The target is a bacterial RNA 2',3'-cyclic phosphodiesterase.

Target sequence: MVLGKICCFIAIEIPTDIKCQLASTQKKNQRNELSWVQSENIHLTVKFVGYVSQSDQPKIEKQLIEISNQQSPFILRVGDLGAFPNFFRPRVIWASIKNGKEVSDLSLRINKALEVIGYLPEKRQFVPHITLARVHTPVNLQKLAHYQLPKNLSIAVNHISLMQSQLLSSGAVYDRLSLFSFASA

Starting minibinder: MIEISEEEEKLLREFADDIGLDFEDFMFLMAGGNPKKFFKSLLKENPKPAKKLKKNYKKLKFLRFLFE

Every structure and outcome here was computed rather than measured, with binding predicted from a model's score for the interface.

The first mutant changed binder Glu6 to Arg, Leu42 to Arg and Glu45 to Phe. Glu6, in helix 1, had formed a salt bridge with target Lys5. In helix 3, Leu42 had rested against target Arg91, and Glu45 had paired with target Arg89 and Arg91. The mutant ranked far lower than the starting design, which remained the parent. It could not be placed reliably on the target, plausibly because it removed acids and added positive charge beside basic residues.

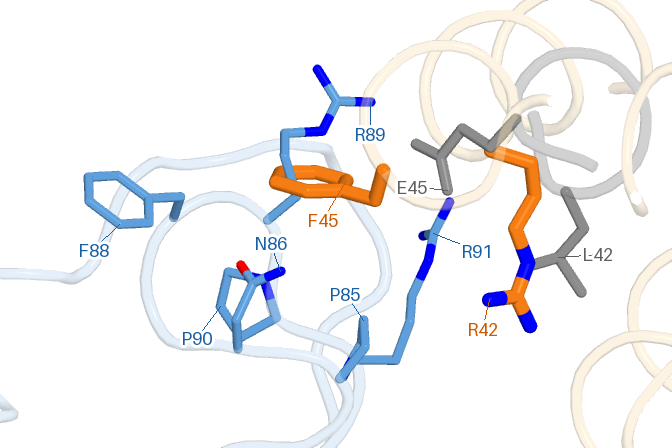
Glu45 to Phe and Leu42 to Arg are overlaid on the parent's pose near target Arg89 and Arg91, with old side chains gray, new ones orange and target residues blue. In every panel, a dashed line is a polar contact in that particular model; only those that persist from model to model count as bonds in the text.

Next came Glu24 to Asp and Met27 to Tyr in helix 2, with Glu45 to Ile. Glu24 had hydrogen bonded to target His43 and Thr45 and leaned on Phe48, Met27 had only grazed target Tyr51 and Leu167, and Glu45 had held the arginine pair. Predicted affinity decreased, and the parent stayed. In a shifted pose, Tyr27 met target Cys7, Phe48 and Leu167 and hydrogen bonded to Ser165. But the shorter Asp24 lost both hydrogen bonds and sat near the like charge of target Glu122, while Ile45 traded its salt bridges for contact with target Pro138. The polar losses probably outweighed the added packing.

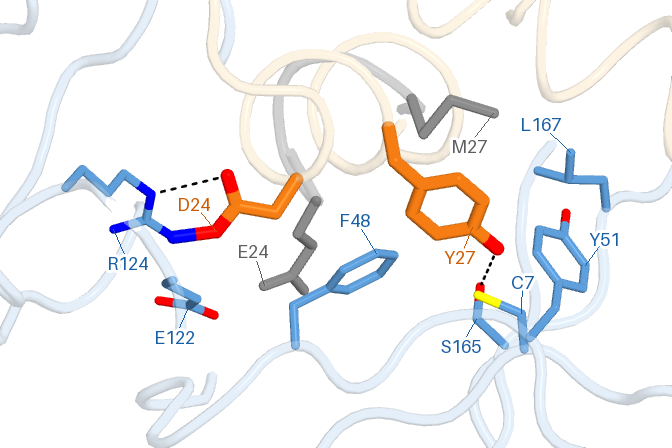
Glu24 to Asp and Met27 to Tyr are shown with target Cys7, Phe48, Glu122, Ser165 and Leu167.

Another mutant combined Asp17 to Lys with Phe38 to Asp. Asp17, in helix 1, had lain along target Lys123 and Arg124, hydrogen bonding to the latter's backbone, and Phe38 in helix 3 had touched target Arg91. The pair was predicted to diminish binding sharply and was dropped. No dependable pose emerged, though a lysine facing two basic residues was a reasonable suspect.

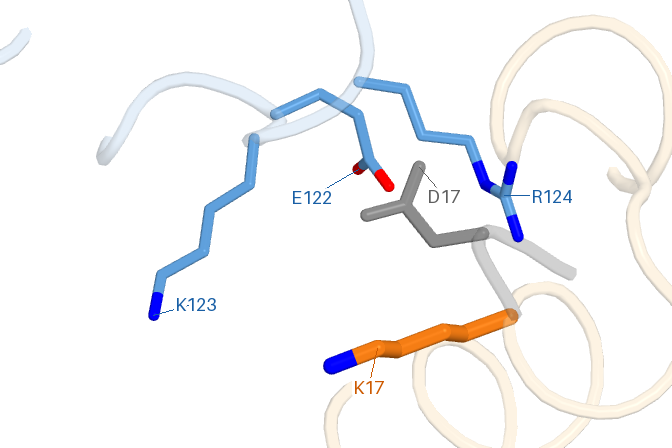
Asp17 to Lys is shown beside target Glu122, Lys123 and Arg124.

Ile4 to Met, Ile19 to Val and Leu21 to Met followed. Ile4 had brushed target Met1, Val2 and Tyr51, Ile19 in helix 1 had no lasting contact, and Leu21, in the loop after that helix, had skimmed target Arg91, Val92 and Arg124. The ranking was essentially unchanged, so the parent was kept. Met21 settled against target Arg91, while binder Glu9 lost its packing with target Tyr51. These conservative swaps at lightly engaged positions apparently had little net effect.

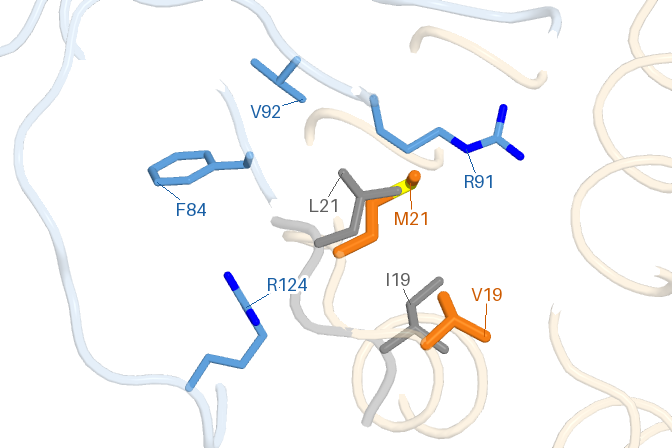
Leu21 to Met and Ile19 to Val appear with target Phe84, Arg91, Val92 and Arg124.

The next swaps were Met1 to Glu, Glu24 to Asp and Leu29 to Arg. Binder Met1 had been at the fringe of target Leu167 and Leu168, Glu24 had bonded to target His43 and Thr45, and Leu29 in helix 2 had lain against target Arg134 and His136. This mutant was far inferior by the score and was discarded, with no trustworthy pose. Asp24 had already appeared in a lower-ranked mutant, and Arg29 may have added repulsion from target Arg134.

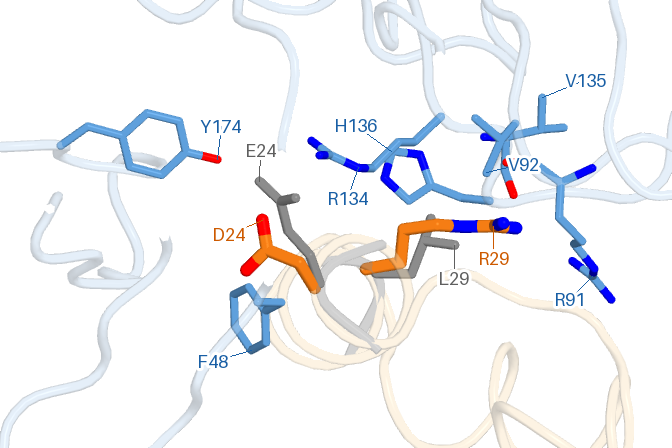
Glu24 to Asp and Leu29 to Arg are overlaid on the parent's pose near target Phe48, Arg134 and His136.

Ile4 to Arg was then paired with Phe28 to Leu. Ile4 had made only glancing contacts, whereas Phe28 in helix 2 had spanned target Arg134, Leu167 and Ala172. The mutant ranked higher and became the parent. Arg4 merely grazed target Tyr51, and Leu28 kept only Arg134. Elsewhere, binder Leu21 met target Arg91, Phe38 reached target His136, and the Phe23 backbone bonded to target Glu122, although salt bridges to target Glu122 and Arg89 lapsed. The smaller leucine may have let the binder seat differently, but neither swap was tested alone.

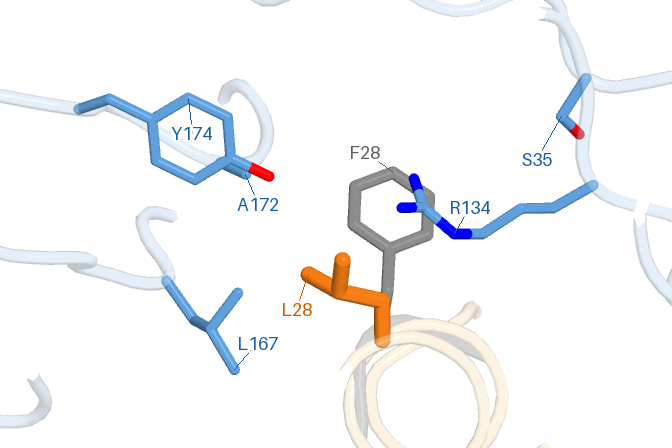
Phe28 to Leu is shown with target Arg134, Leu167 and Ala172.

On this parent came Asp25 to Asn, Leu29 to Asn and Leu42 to Gln. Asp25 in helix 2 had touched target Val92 and formed a salt bridge with Arg134, Leu29 had contacted target Arg134 and His136, and Leu42 had covered target Arg91. Predicted affinity fell steeply, the placement became uncertain, and none was kept. The amides probably replaced neither the acid's charge nor the leucines' nonpolar surface against the long arginine side chains.

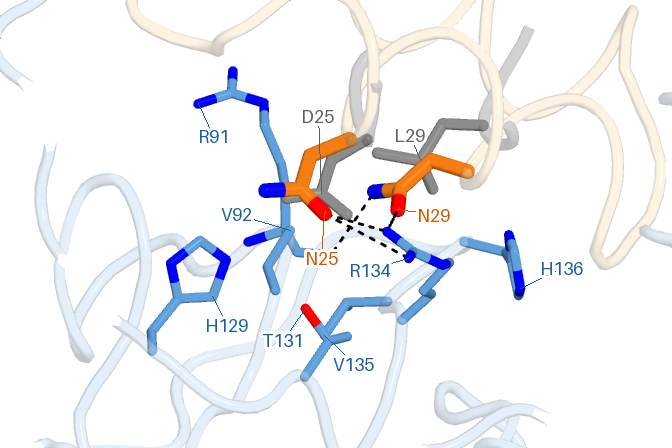
Asp25 to Asn and Leu29 to Asn are shown near target Val92, Arg134 and His136.

Leu21 to Asn, Phe23 to Tyr and Leu29 to Ala were tried together. Leu21 now lay against target Phe84 and Arg91. Phe23 in helix 2 had touched target Phe48 and bonded through its backbone to Glu122, and Leu29 had met target Arg134 and His136. The result ranked far below the parent and was set aside. With no credible pose to inspect, the loss of two nonpolar leucine contacts was only a possible explanation.

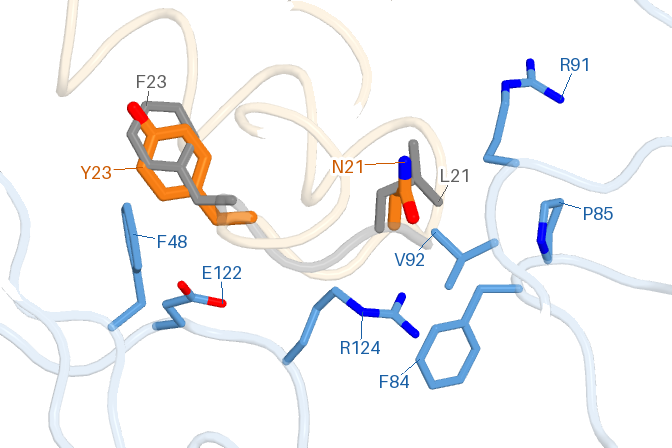
Leu21 to Asn and Phe23 to Tyr appear with target Phe48, Phe84, Arg91 and Glu122.

Then came Asp22 to Trp and Asp25 to Gln. The loop residue Asp22 had paired with target Arg124 while sitting close to the negative Glu122, and Asp25 had paired with target Arg134. These swaps were predicted to diminish binding greatly, leaving the parent in place. The model found no convincing arrangement. Both salt-bridging acids were gone, and the bulky tryptophan may also have crowded the loop.

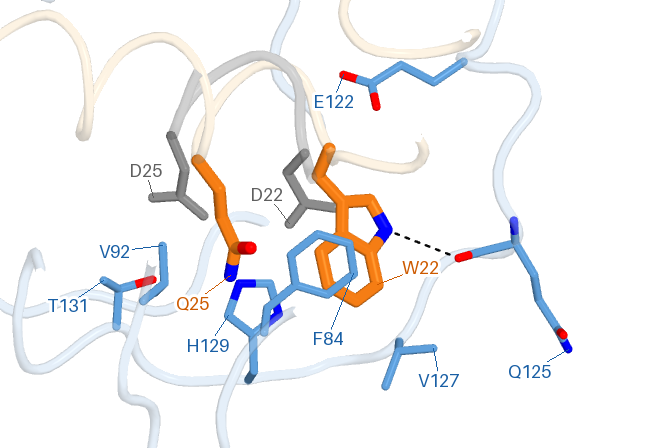
Asp22 to Trp and Asp25 to Gln are shown among target Phe84, Val92, Glu122, His129 and Thr131.

A further mutant carried Asp22 to Glu, Ser41 to Asn and Glu45 to Asp. Asp22 had bridged to target Arg124. In helix 3, Ser41 had hydrogen bonded to target Arg91 and touched Pro138, and Glu45 had paired with Arg91 alongside Arg89. It was inferior by the score and was not adopted. Asp45 paired with both arginines, but Glu22 only leaned on Arg124 and Asn41 lost the hydrogen bond. Backbone bonds from binder Gly20 and Phe23 also vanished, suggesting that side-chain length mattered even with charge preserved.

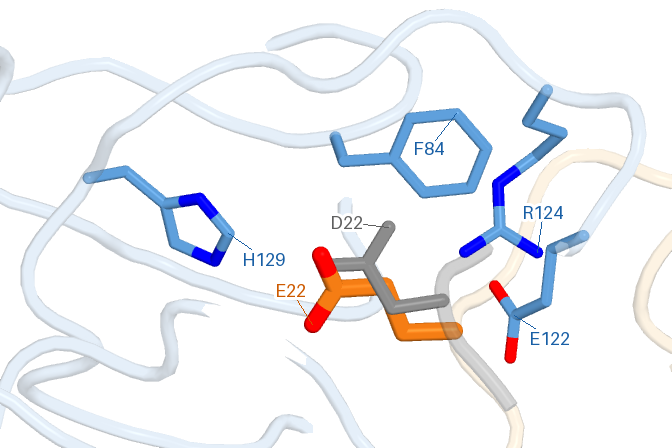
Asp22 to Glu is shown with target Phe84, Glu122, Arg124 and His129.

Asp22 to Thr came next, with Ala31 to Asp and Glu45 to Ile. The two acids had paired with target Arg124 and Arg91, respectively, and Ala31 in helix 2 had nestled against target Leu167. The mutant ranked much lower, lacked a reliable pose and was dropped. Pressing a charge against a leucine could have been costly, as could removing the acid at 45.

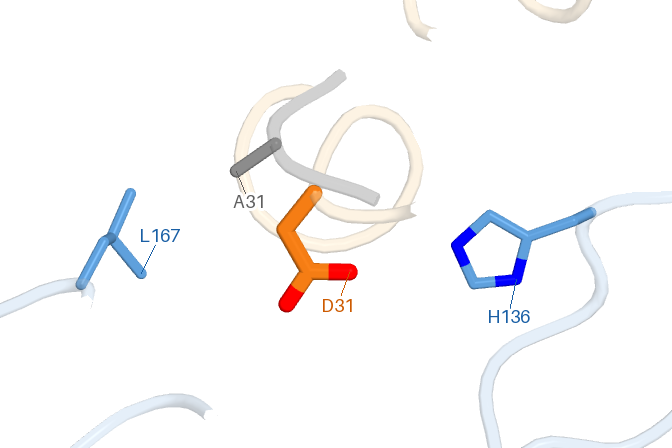
Ala31 to Asp is overlaid on the parent's pose with target His136 and Leu167.

The following mutant changed Arg13 to His, Leu21 to Glu and Leu29 to Tyr. Arg13 in helix 1 had hydrogen bonded to the backbone of target Val49. Leu21 had contacted target Phe84 and Arg91, and Leu29 target Arg134 and His136. Predicted affinity decreased drastically, so the parent stood. The pose was unresolved, but histidine may have lacked the reach of arginine, and glutamate may have suited target Phe84 poorly.

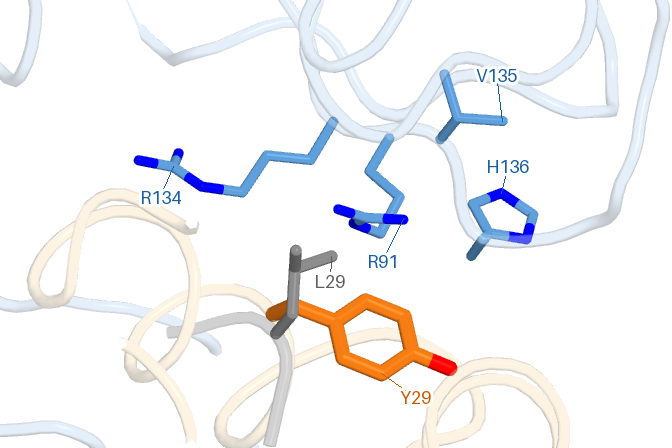
Leu29 to Tyr is shown near target Arg91, Arg134, Val135 and His136.

Asp22 to Thr returned, now with Phe23 to Gly and Phe38 to Met. Asp22 had sat between target Arg124 and Glu122, Phe23 had touched target Phe48, and Phe38 had contacted target Arg91 and His136. The combination was predicted to boost binding and became the parent. Thr22 made only faint contacts, Gly23 retained the backbone bond to target Glu122, and Met38 kept His136. Binder Arg4 gained a backbone bond with target Met1, and Glu9 met target Val2 and Tyr51. Relief of repulsion from Glu122 and less bulk may have helped, though no swap was isolated. Thr22's presence here pointed to Asp31 or Ile45 as the likelier trouble in its earlier mutant.

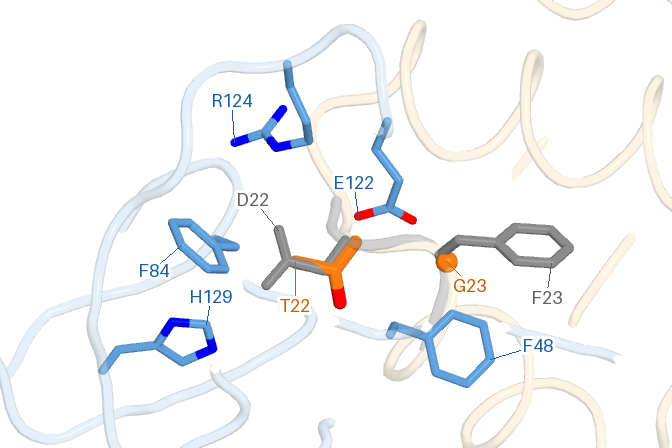
Asp22 to Thr and Phe23 to Gly are shown with target Phe48, Glu122 and Arg124.

Arg13 to Leu, Glu24 to Leu and Met38 to Arg were made on that parent. Arg13 had touched target Phe48, bonded to the Val49 backbone and regained its salt bridge with Glu122. Glu24 had bonded to target His43 and Thr45, and Met38 had rested on target His136. The mutant was greatly inferior by the score and was abandoned. It had no reliable placement, probably in part because leucine side chains could supply none of those polar bonds.

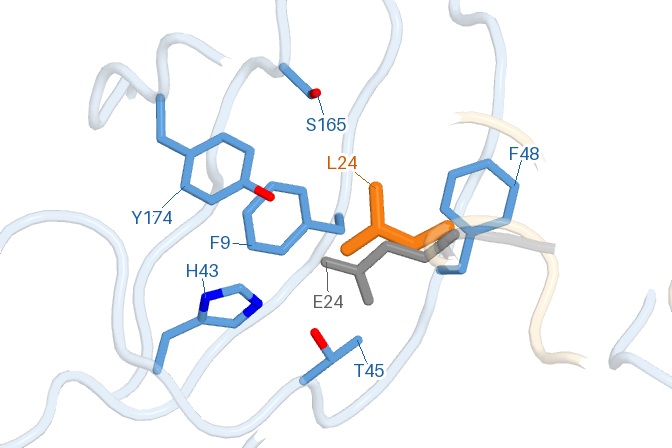
Glu24 to Leu appears with target His43, Thr45 and Phe48.

Another pair was Glu3 to Leu and Glu45 to Asn. Glu3, near the binder's N terminus, had touched target Leu3, while Glu45 had lain along target Arg89 and paired with Arg91. The mutant ranked far lower and was not kept. The new leucine contacted target Met1 and Leu3, and Asn45 hydrogen bonded to target Arg89. However, the Arg91 salt bridge was gone, and binder Leu21 left target Phe84 and Arg91. The missing charge was a likely contributor, since every mutant without an acid at 45 had ranked lower.

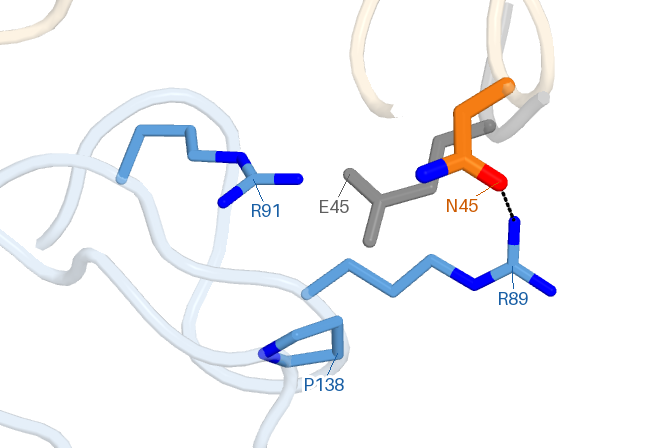
Glu45 to Asn is shown with target Arg89, Arg91 and Pro138.

Glu6 to Arg was then combined with Asp25 to Glu and Leu42 to Phe. The original residues had engaged target Lys5, Val92 with Arg134, and Arg91, respectively. Predicted affinity decreased, and the parent remained. Arg6 switched to target Asp56 and the Gly118 backbone, Glu25 kept its partners and added a hydrogen bond to target Thr131, and Phe42 still met target Arg91. Those contacts did not explain the decline. Losses elsewhere may have mattered, as binder Arg4, Glu9 and Met27 let go of target Met1, Val2 and Cys7, respectively.

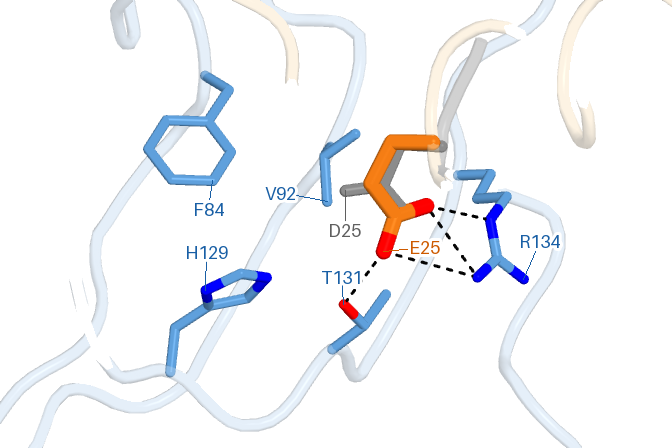
Asp25 to Glu is shown near target Val92, Thr131 and Arg134.

Arg4 to His, Leu21 to Ile and Phe65 to Tyr were tested together. Arg4 had shared a backbone bond with target Met1, Leu21 had touched target Phe84 and Arg91, and Phe65 in helix 5 had no persistent target contact. This mutant was superior by the score and became the parent. His4 kept the backbone bond, added a hydrogen bond to the backbone of target Met1, and lay against Met1, Val2 and Tyr51. Ile21 retained only target Phe84, Tyr65 stayed out of the interface, and binder Arg13 bonded to the backbone of target Phe48. The closer fit of His4 seemed the likeliest reason, although it was never tested alone.

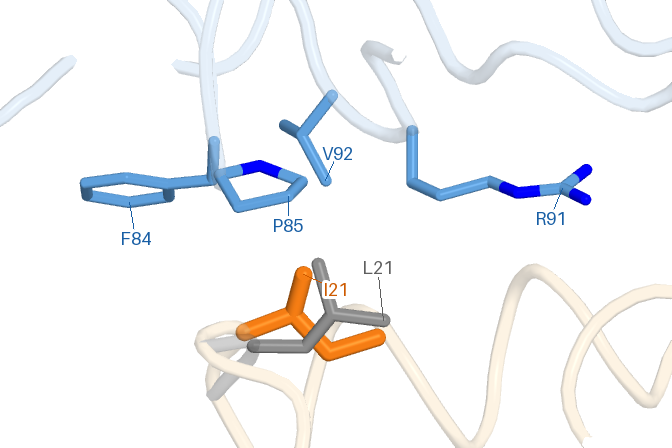
Leu21 to Ile is shown with target Phe84, Pro85, Arg91 and Val92.

That mutant was the best overall, ranking far higher than the start with a confidently predicted interface. It differed from the start by His4, Ile21, Thr22, Gly23, Leu28, Met38 and Tyr65.

Final sequence: MIEHSEEEEKLLREFADDIGITGEDFMLLMAGGNPKKMFKSLLKENPKPAKKLKKNYKKLKFLRYLFE

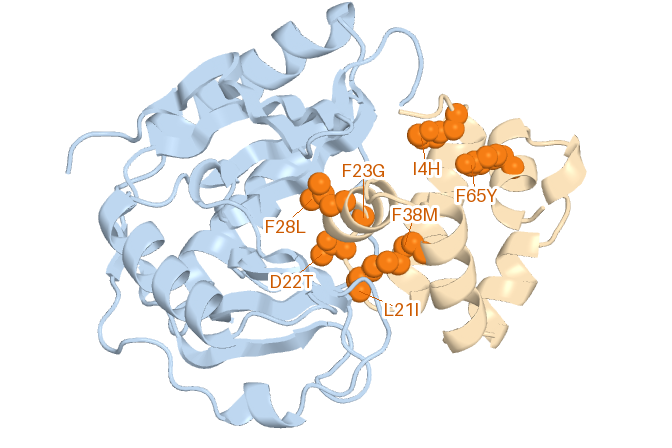
The final complex has the target in pale blue, the binder in pale orange and the side chains changed from the start as orange spheres.

For this target, the predictions favored well-placed binder acids: Glu24 reaching target His43 and Thr45, Asp25 at Arg134, Glu45 at Arg91, Asp17 beside Lys123 and Arg124, and Glu6 at Lys5. Binder Arg13 supplied the opposite charge for target Glu122, and Ser41 a small hydrogen-bonding partner for target Arg91.

Around these, they favored modest nonpolar side chains on the binder: Ile21 at target Phe84, Met27 at Cys7 and Phe48, Leu28 and Leu29 at Arg134, Ala31 at Leu167, Met38 at His136 and Leu42 at Arg91. The best design also had a neutral residue at 22, glycine at 23, and His4 against the target's N terminus.

The predictions disfavored mutants that neutralized the acids at 24, 25 or 45, shortened Glu24, replaced Arg13 or Leu29, put positive charge beside the target's basic residues, or made positions 21, 31 or 42 polar. Because swaps always came in groups, these preferences were inferences from recurring patterns and modelled contacts.